Recognition of PqqD by an antibody Fv

The target is coenzyme PQQ synthesis protein D (PqqD) from Cecembia lonarensis. Its binding site is largely helical, with contributions from neighbouring strands and loops, and mixes acidic side chains with nonpolar ones. Every structure and effect described here comes from a computer model's assessment of the interface, not from measurement.

Target sequence: MHKSIQKETMKVKAESVYRVQEERILFTELGDEGVIYDMGKNDYFSLNETYCSIFLKIRKGLGMAGIVQELVEEYAVDQATCEKEVRDVIQELMKRGFIHEVVA

Starting Fv: VH: QVQLVESGGGVAQPGRSLRLSCAASGFMFIFSRLHWVRQAPGKGLEWVAGIKQKGNQKYYTDSVKGRFTISRDNSRSTLYLDINSLRAEDTAVYYCAREEYKGGISFIVLWGLGTLVTVSS VL: DIQVTQSPSSLSAFVGDRVTITCRASQGISKKLNWYQQKPGRAPKLLISSNNILQRGVPSRFTASGSGTHFTLTISSLQPEDFATYYCQQILNSPLQAFGGGTKVDIK

This is the structural model for those sequences.
Amino acid sequence: MHKSIQKETMKVKAESVYRVQEERILFTELGDEGVIYDMGKNDYFSLNETYCSIFLKIRKGLGMAGIVQELVEEYAVDQATCEKEVRDVIQELMKRGFIHEVVA
Amino acid sequence: QVQLVESGGGVAQPGRSLRLSCAASGFMFIFSRLHWVRQAPGKGLEWVAGIKQKGNQKYYTDSVKGRFTISRDNSRSTLYLDINSLRAEDTAVYYCAREEYKGGISFIVLWGLGTLVTVSS
Amino acid sequence: DIQVTQSPSSLSAFVGDRVTITCRASQGISKKLNWYQQKPGRAPKLLISSNNILQRGVPSRFTASGSGTHFTLTISSLQPEDFATYYCQQILNSPLQAFGGGTKVDIK
Repeated sequence: MHKSIQKETMKVKAESVYRVQEERILFTELGDEGVIYDMGKNDYFSLNETYCSIFLKIRKGLGMAGIVQELVEEYAVDQATCEKEVRDVIQELMKRGFIHEVVA
Repeated sequence: QVQLVESGGGVAQPGRSLRLSCAASGFMFIFSRLHWVRQAPGKGLEWVAGIKQKGNQKYYTDSVKGRFTISRDNSRSTLYLDINSLRAEDTAVYYCAREEYKGGISFIVLWGLGTLVTVSS
Repeated sequence: DIQVTQSPSSLSAFVGDRVTITCRASQGISKKLNWYQQKPGRAPKLLISSNNILQRGVPSRFTASGSGTHFTLTISSLQPEDFATYYCQQILNSPLQAFGGGTKVDIK
């Protein structure tokens, strides 16, 4: 009972949604890569093509599930591994203050 | 288990061609830039080629341009190096390497064990 | 292309010695340089990334300093397990990369 209920509750939980900290950073796309200028720290952070792809998906309004779904479909890859690595990128972007989770 | 496994090495005559393969497992292959690094017997490390995540941008050291082709098959999690017009100086252990990108910094932690290419007549 | 040159190419030292290895870049690369250790028959092992980040499990006797074009790796008290070949690697223009020529550290 408990594990089944928690499993279904976790699946029903609202998709984590993120928002770019637009008032704090400037983003410049450089081909398939990008650069963030952090105005608060007067510092630059390079986004390689993976980080840039995920950042752009966040900026157009996709949440965790949507980002993973697009990547899995595009590349026919393992969903669990994709989710783990997407989460790692998102956690770093949040830690640096470039994005934040939207509280429902 | 996160790993890279090279294959396709062996003995070849000068002027011949050879394909090296690197099978990857345990990580999101499409999130990684990948590299070939070689080491001639008793010599230092030499970066040979690199490829971006989508496979559309490829980079080579000058001594192999026009002879070597790096490629990747993201659906099979496999990196390739096609070596044409083999020369004696191409004799080396060839390592497959995963570039990690964390904190805005690139580095290599994951290497294969290498595959030996010997070019002799 | 950014070349890196490494010196010395080899050195001999006693256990307990302080050892310094130098890497010079052909143009400024900020701190975008990594250090590797390689023992015979093994793939290289990352020691220090971005010329200041000590990797997990690497002893604190390994330190790196420098920025721009001049970089050093220092081993404060050489241990028996430190006898190896050391390489620097510039990472500014990844995926283009360059390794230094290596420094072999031998037992005296």

Binder residues carry HC or LC for the heavy or light chain, and residues without a prefix belong to the target. Numbering runs sequentially along each chain and follows no antibody scheme.

At the start, CDR-H1 lies against a mostly nonpolar patch that includes Leu71, Tyr75, Val77 and Cys82. CDR-H1 and CDR-H2 together face the acidic cluster of Asp32, Glu33 and Glu49, while CDR-H3 reaches Ser46, Asn48, Tyr51, Glu85 and Glu92. Each round mutates the incumbent, the best design so far, and mutations are carried forward only when the variant replaces it.

1. HC M28V is paired with HC Y101N. HC Met28, in CDR-H1, rests on Val77, Thr81, Cys82 and Glu85, while HC Tyr101, in CDR-H3, lies against Asn48 and Tyr51 and hydrogen-bonds to the Ser46 backbone. The variant is predicted to bind more weakly. The valine keeps the methionine's partners, but the asparagine retains only Asn48, and HC Lys52 loses its salt bridge to Asp32. Reduced contact at HC position 101 is the likelier cause.

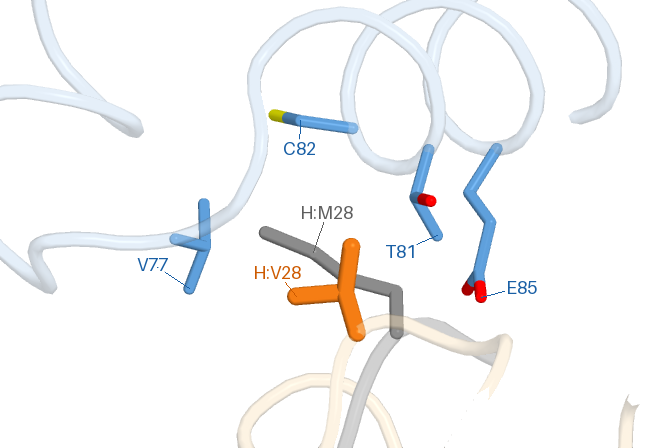
HC M28V beside target Val77, Thr81, Cys82 and Glu85, with the old side chain gray, the new one orange and target residues blue. Here and below, any dashes link polar atoms that lie close in one sampled model; a bond that most other predictions lack is treated as absent in the text.

2. This round combines HC I30V, Y101S and G103R. HC Ile30 touches Tyr75, HC Tyr101 spans Ser46, Asn48 and Tyr51, and the backbone of HC Gly103 bonds to Glu92. Predicted affinity decreases sharply. The model cannot place this variant reliably, so its contacts offer no explanation.

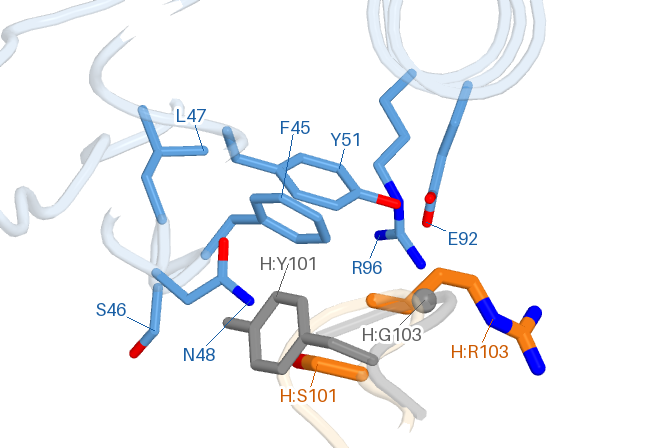
HC G103R and Y101S, overlaid on the incumbent's pose, near target Ser46, Asn48, Tyr51, Glu92 and Arg96.

3. HC I30L, F31W and R98L come next. HC Ile30 touches Tyr75, HC Phe31 nestles among Thr50, Ile54, Leu71, Glu85 and Val86, and HC Arg98 in CDR-H3 pairs with Glu85. The set is predicted to impair binding. The leucine at HC position 30 gains contacts, but the tryptophan leaves most of the phenylalanine's partners to lie on Glu85 and Val89, and the salt bridge to Glu85 disappears. The indole may be too large for the recess, although the lost charge could matter as much.

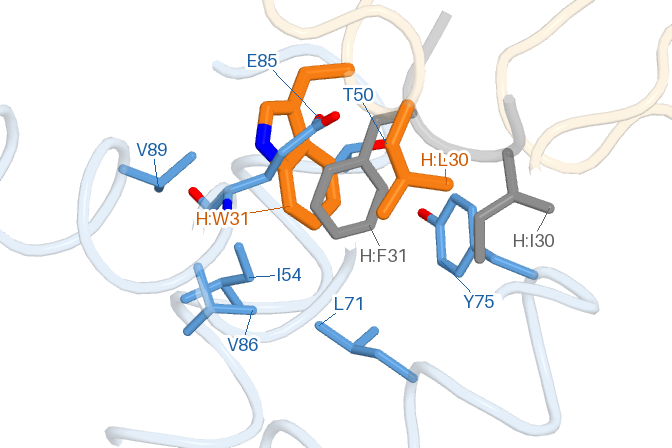
HC F31W and I30L with target Thr50, Ile54, Leu71, Tyr75, Glu85, Val86 and Val89.

4. HC K52Q and Q57K move a positive charge along CDR-H2. HC Lys52 forms salt bridges with Asp32 and Glu33, whereas HC Gln57 only grazes Asp32. Binding is predicted to be much weaker, and no dependable arrangement of the complex emerges. Since net charge is unchanged, the exact placement of the lysine probably matters.

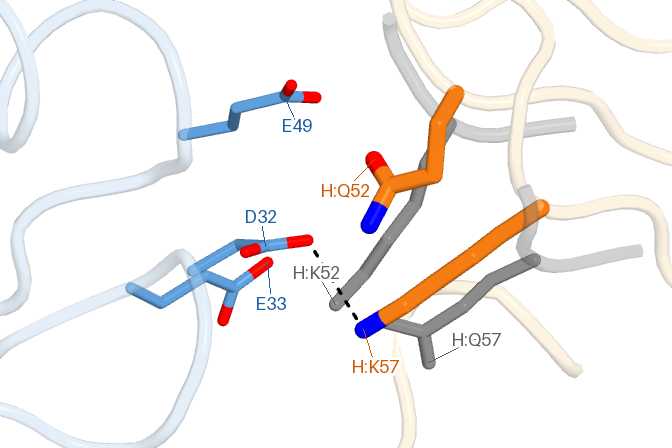
HC K52Q and Q57K with target Asp32, Glu33 and Glu49.

5. HC Q57E and Y101D introduce two carboxylates, replacing a glutamine at the fringe of Asp32 and the tyrosine that covers Asn48 and Tyr51. The pair is predicted to be very harmful. The glutamate finds no lasting partner, the aspartate holds Tyr51 only through its backbone, and hydrogen bonds to Thr50 and Glu92 are lost elsewhere. Repulsion from the acidic target plausibly compounds the loss of the ring.

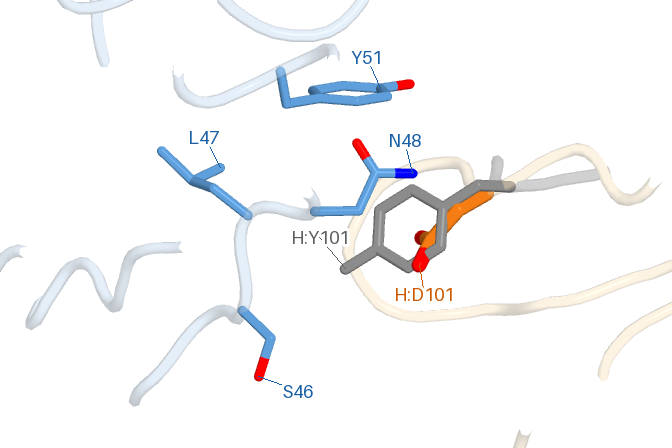
HC Y101D with target Ser46, Leu47, Asn48 and Tyr51.

6. The mutations are HC F31D, R33W and Y101H. HC Phe31 occupies the recess by Leu71, HC Arg33 in CDR-H1 bridges Glu33 and Glu49, and HC Tyr101 lies on Asn48 and Tyr51. A large decrease in predicted affinity follows. The modelled pose is too uncertain to read, but putting a charge in a nonpolar recess and removing two salt bridges are both likely costs.

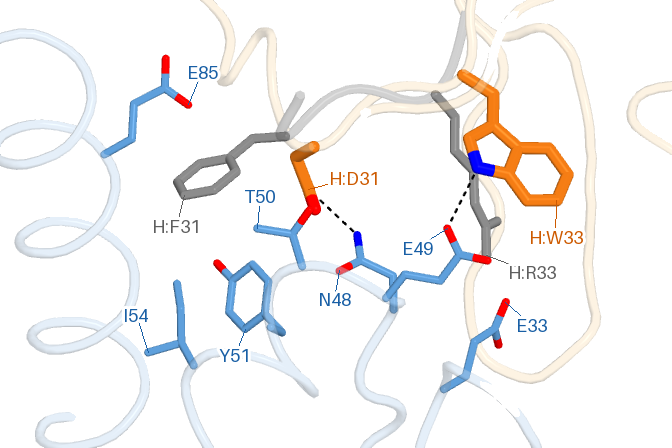
HC F31D and R33W with target Glu33, Glu49, Thr50, Ile54 and Glu85.

7. HC I30V and Q53N each shorten a side chain by one carbon. HC Ile30 touches Tyr75, and HC Gln53 in CDR-H2 leans on Glu49 and hydrogen-bonds to Thr50. This variant is predicted to bind more tightly and becomes the incumbent. Those contacts all survive, and HC Asn53 adds a bond from its backbone to Glu49. Shorter side chains may let the loops settle closer, though neither mutation is tested alone.

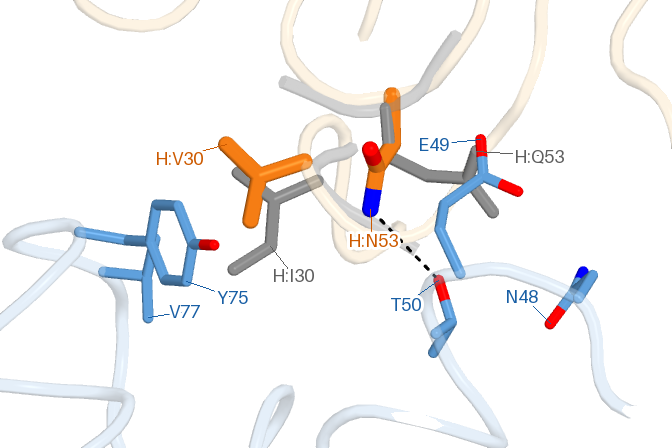
HC Q53N and I30V with target Asn48, Glu49, Thr50, Tyr75 and Val77.

8. HC M28K accompanies HC G104N. The methionine covers Val77, Thr81, Cys82 and Glu85, and the glycine, in CDR-H3, skims Phe45, Ser46 and Glu92. The combination is predicted to be harmless but brings no clear gain, so the incumbent stays. HC Lys28 trades its nonpolar partners for a salt bridge to Glu85, which HC Arg98 loses. HC Asn104 gains contact with Phe45 and Ser46. Gains and losses appear to cancel.

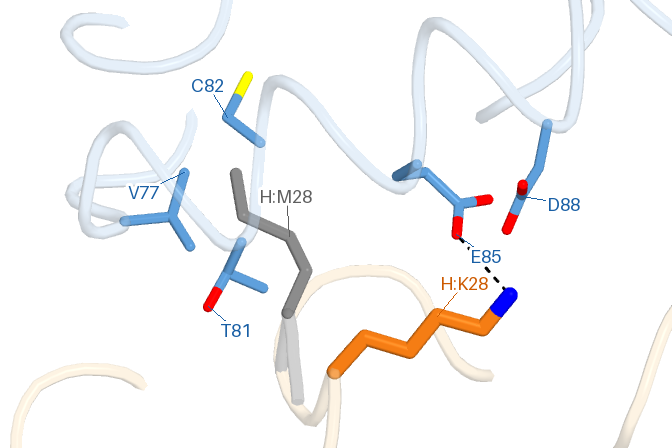
HC M28K with target Val77, Thr81, Cys82, Glu85 and Asp88.

9. HC F27E and Y101R exchange two rings for charges. HC Phe27 in CDR-H1 scarcely reaches Thr81 and Glu85, while HC Tyr101 engages Ser46, Asn48 and Tyr51. Together they are predicted to weaken binding. The glutamate pairs with Lys84, but neighbouring HC Met28 loses much of its packing. The arginine stays against the tyrosine's partners without the hydrogen bonds to Ser46 and Tyr51. A peripheral salt bridge seems not to repay these losses.

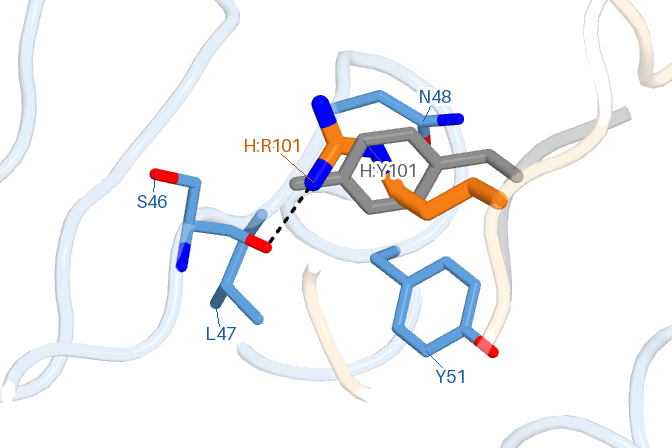
HC Y101R with target Ser46, Leu47, Asn48 and Tyr51.

10. HC F31R is tried with HC Y101I. The phenylalanine sits against Thr50, Leu71, Glu85 and Val86, and the tyrosine against Ser46, Asn48 and Tyr51. Predicted affinity falls steeply, and the model settles on no trustworthy pose. Arginine probably suits the nonpolar recess poorly, but the branched isoleucine may share responsibility.

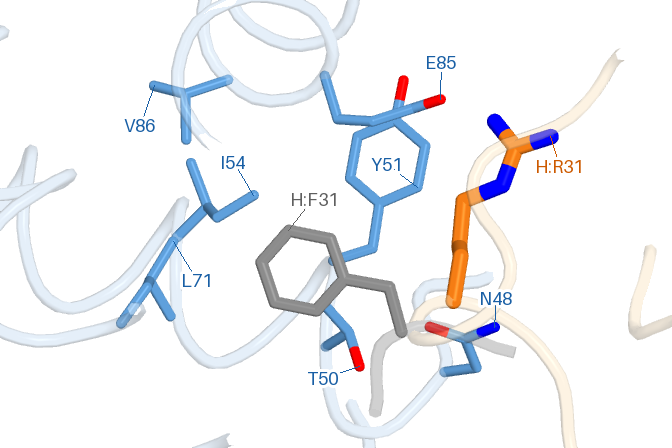
HC F31R with target Thr50, Ile54, Leu71, Glu85 and Val86.

11. HC G104F comes with LC L92Y in CDR-L3. HC Gly104 only brushes Phe45, Ser46 and Glu92, and LC Leu92 has no consistent partner on the target. The pair is predicted to strengthen binding, and both mutations enter the incumbent. HC Phe104 now lies against Phe45, Leu47, Tyr51, Arg96 and Phe98, while HC Gln57 gains a hydrogen bond to Asp32. Covering this largely nonpolar patch is the likely benefit. LC Tyr92 forms no stable contact, although an indirect contribution remains possible.

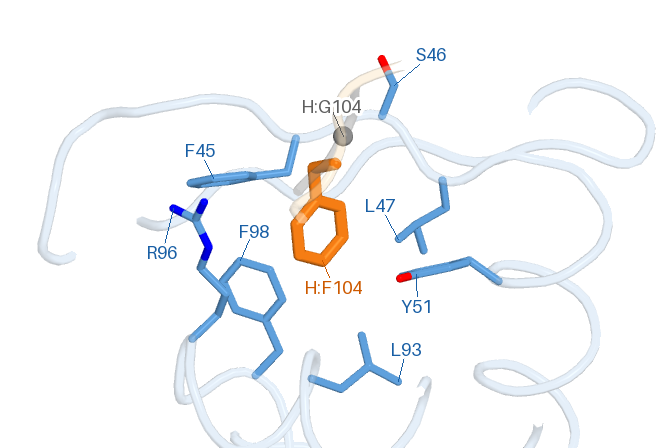
HC G104F with target Phe45, Leu47, Tyr51, Leu93, Arg96 and Phe98.

12. HC R33N and K52H alter the residues facing the acidic cluster, where HC Arg33 pairs with Glu33 and Glu49, and HC Lys52 with Asp32 and Glu33. The variant is predicted to bind far more weakly. The asparagine hardly reaches the target, and the histidine touches both glutamates and hydrogen-bonds to Glu49 without forming a salt bridge. Shorter, largely neutral side chains appear to be poor substitutes for the two cations.

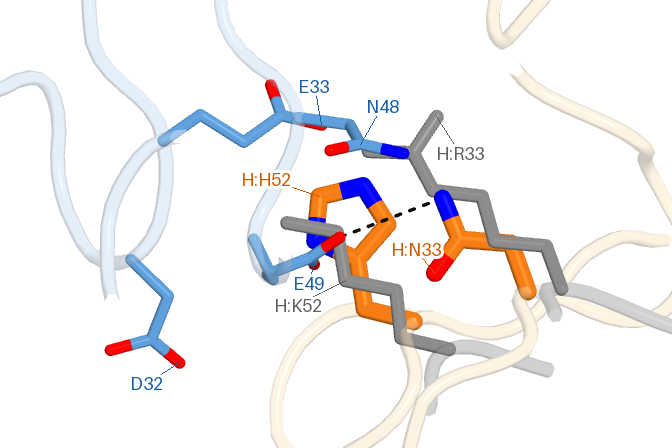
HC K52H and R33N with target Asp32, Glu33, Asn48 and Glu49.

13. HC M28V, Y101M and G103D are made together. HC Met28 rests on Val77, Thr81, Cys82 and Glu85, HC Tyr101 contacts Ser46, Asn48 and Tyr51, and HC Gly103 now only skirts Tyr51, Glu92 and Arg96. Predicted affinity increases, and all three are carried forward. HC Met101 gives up the bond to Ser46 but lies along Leu47, Asn48 and Tyr51. HC Asp103 forms a salt bridge with Arg96 and backbone hydrogen bonds to Tyr51 and Glu92. HC Val28 releases Cys82, which HC Phe31 picks up. The new ion pair and the flexible methionine's fit may both contribute, but their shares cannot be separated.

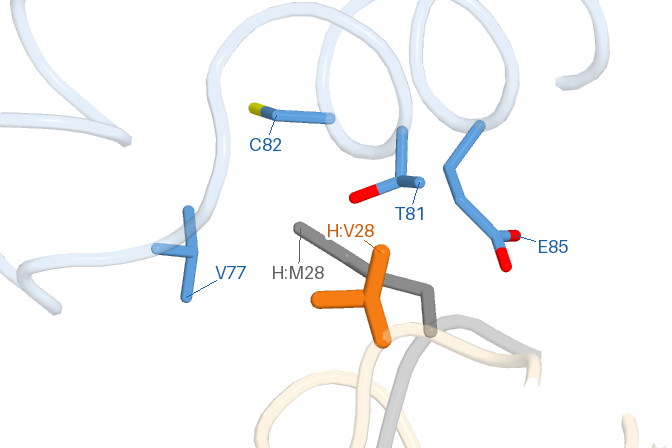
HC M28V with target Val77, Thr81, Cys82 and Glu85.

14. HC R33D and D103S change the arginine that bridges Glu33 and Glu49 and the aspartate that pairs with Arg96. They are predicted to impair binding severely. The Fv shifts on the target, with HC Asp33 bonding to Asn48 and HC Ser103 holding Arg96 through its backbone. Both positions lose their salt bridges, and HC Lys52 parts from Asp32. Repulsion between the new aspartate and the acidic cluster probably contributes.

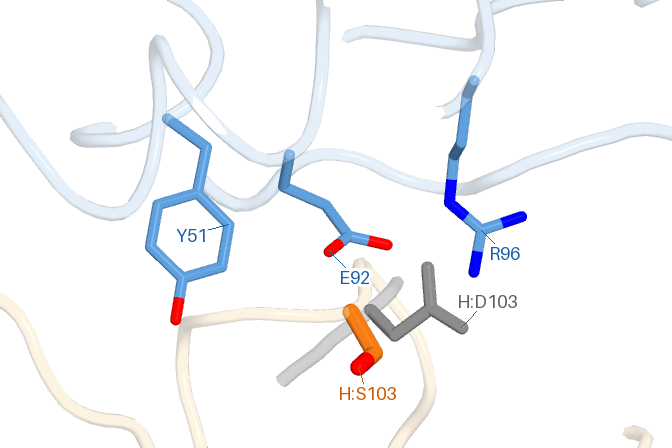
HC D103S with target Tyr51, Glu92 and Arg96.

15. This round brings HC F31K, N53L and Q57Y. HC Phe31 contacts Thr50, Leu71, Tyr75, Cys82 and Glu85, HC Asn53 bonds to Glu49 and Thr50, and HC Gln57 bonds to Asp32. Much weaker binding is predicted. The Fv adopts another pose, in which neither the lysine nor the leucine holds the target and the tyrosine merely grazes Asp32. Losing a nonpolar anchor along with several hydrogen bonds probably undoes the original fit.

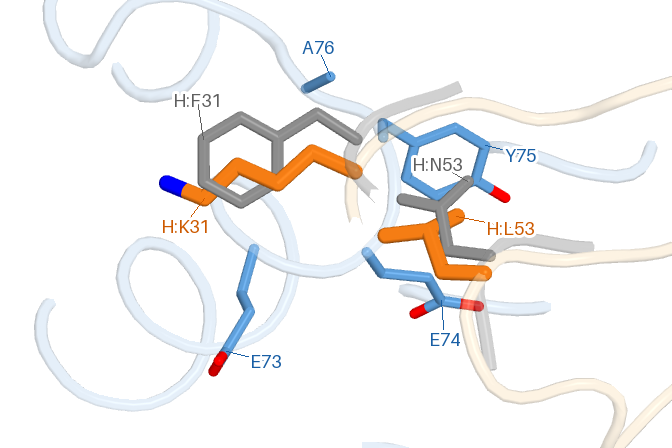
HC F31K and N53L, with the incumbent overlaid on the variant's pose, near target Glu73, Glu74, Tyr75 and Ala76.

16. HC R33H, K54L and K102R replace three basic residues. HC Arg33 bridges Glu33 and Glu49, HC Lys54 in CDR-H2 pairs with Glu74 and touches Tyr75, and HC Lys102 in CDR-H3 makes only glancing contact with Tyr51 and Glu92. Predicted affinity decreases. The histidine hydrogen-bonds to Glu49, the leucine keeps only Tyr75, and the new arginine stays marginal. HC Lys52 also loses its pairing with Asp32, so the missing salt bridges are the probable cause.

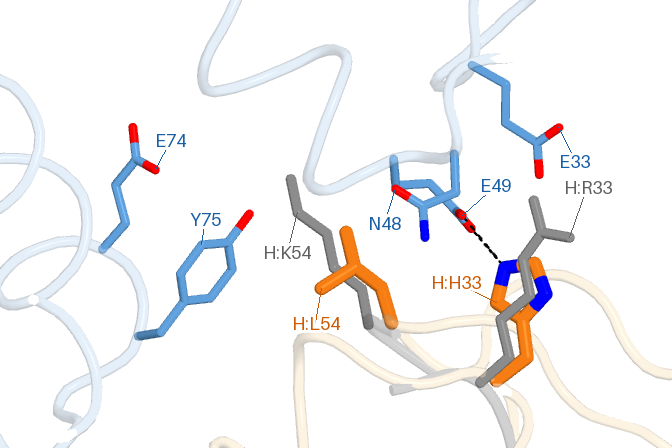
HC R33H and K54L with target Glu33, Asn48, Glu49, Glu74 and Tyr75.

The best design is the one from round 13, which carries HC M28V, I30V, Q53N, Y101M, G103D and G104F together with LC L92Y. It is predicted to bind far more tightly than the starting Fv, and its interface is modelled with confidence. The heavy chain supplies nearly all the contacts, with LC Lys32 adding a hydrogen bond to Ser46.

Final Fv: VH: QVQLVESGGGVAQPGRSLRLSCAASGFVFVFSRLHWVRQAPGKGLEWVAGIKNKGNQKYYTDSVKGRFTISRDNSRSTLYLDINSLRAEDTAVYYCAREEMKDFISFIVLWGLGTLVTVSS VL: DIQVTQSPSSLSAFVGDRVTITCRASQGISKKLNWYQQKPGRAPKLLISSNNILQRGVPSRFTASGSGTHFTLTISSLQPEDFATYYCQQIYNSPLQAFGGGTKVDIK

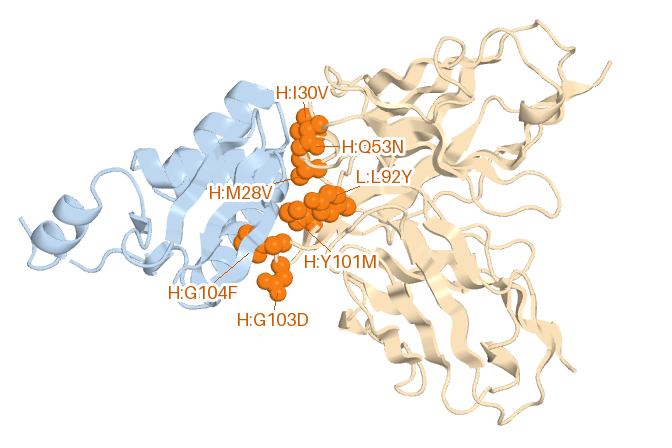
The whole final complex, with the target pale blue, the binder pale orange and side chains that differ from the start as orange spheres.

The predictions favor a binder that covers two nonpolar patches on PqqD. Phenylalanine at HC position 31 fills the recess by Leu71, with valines sufficing at HC positions 28 and 30. A second phenylalanine at HC position 104 covers the patch around Phe45, Leu47 and Phe98. Beside it, HC position 101 is best served by methionine or tyrosine lying along Asn48 and Tyr51.

They also favor charges matched to their local partners: HC Arg33 and HC Lys52 at the acidic cluster, HC Lys54 at Glu74, HC Arg98 at Glu85 and HC Asp103 at Arg96. A short amide at HC position 53 suits Glu49 and Thr50.

The predictions disfavor a charged or bulkier residue at HC position 31, a short polar one at HC position 101, and any loss of positive charge at HC positions 33 and 52. Because every round changes several residues, these preferences are inferred from recurring patterns and modelled contacts.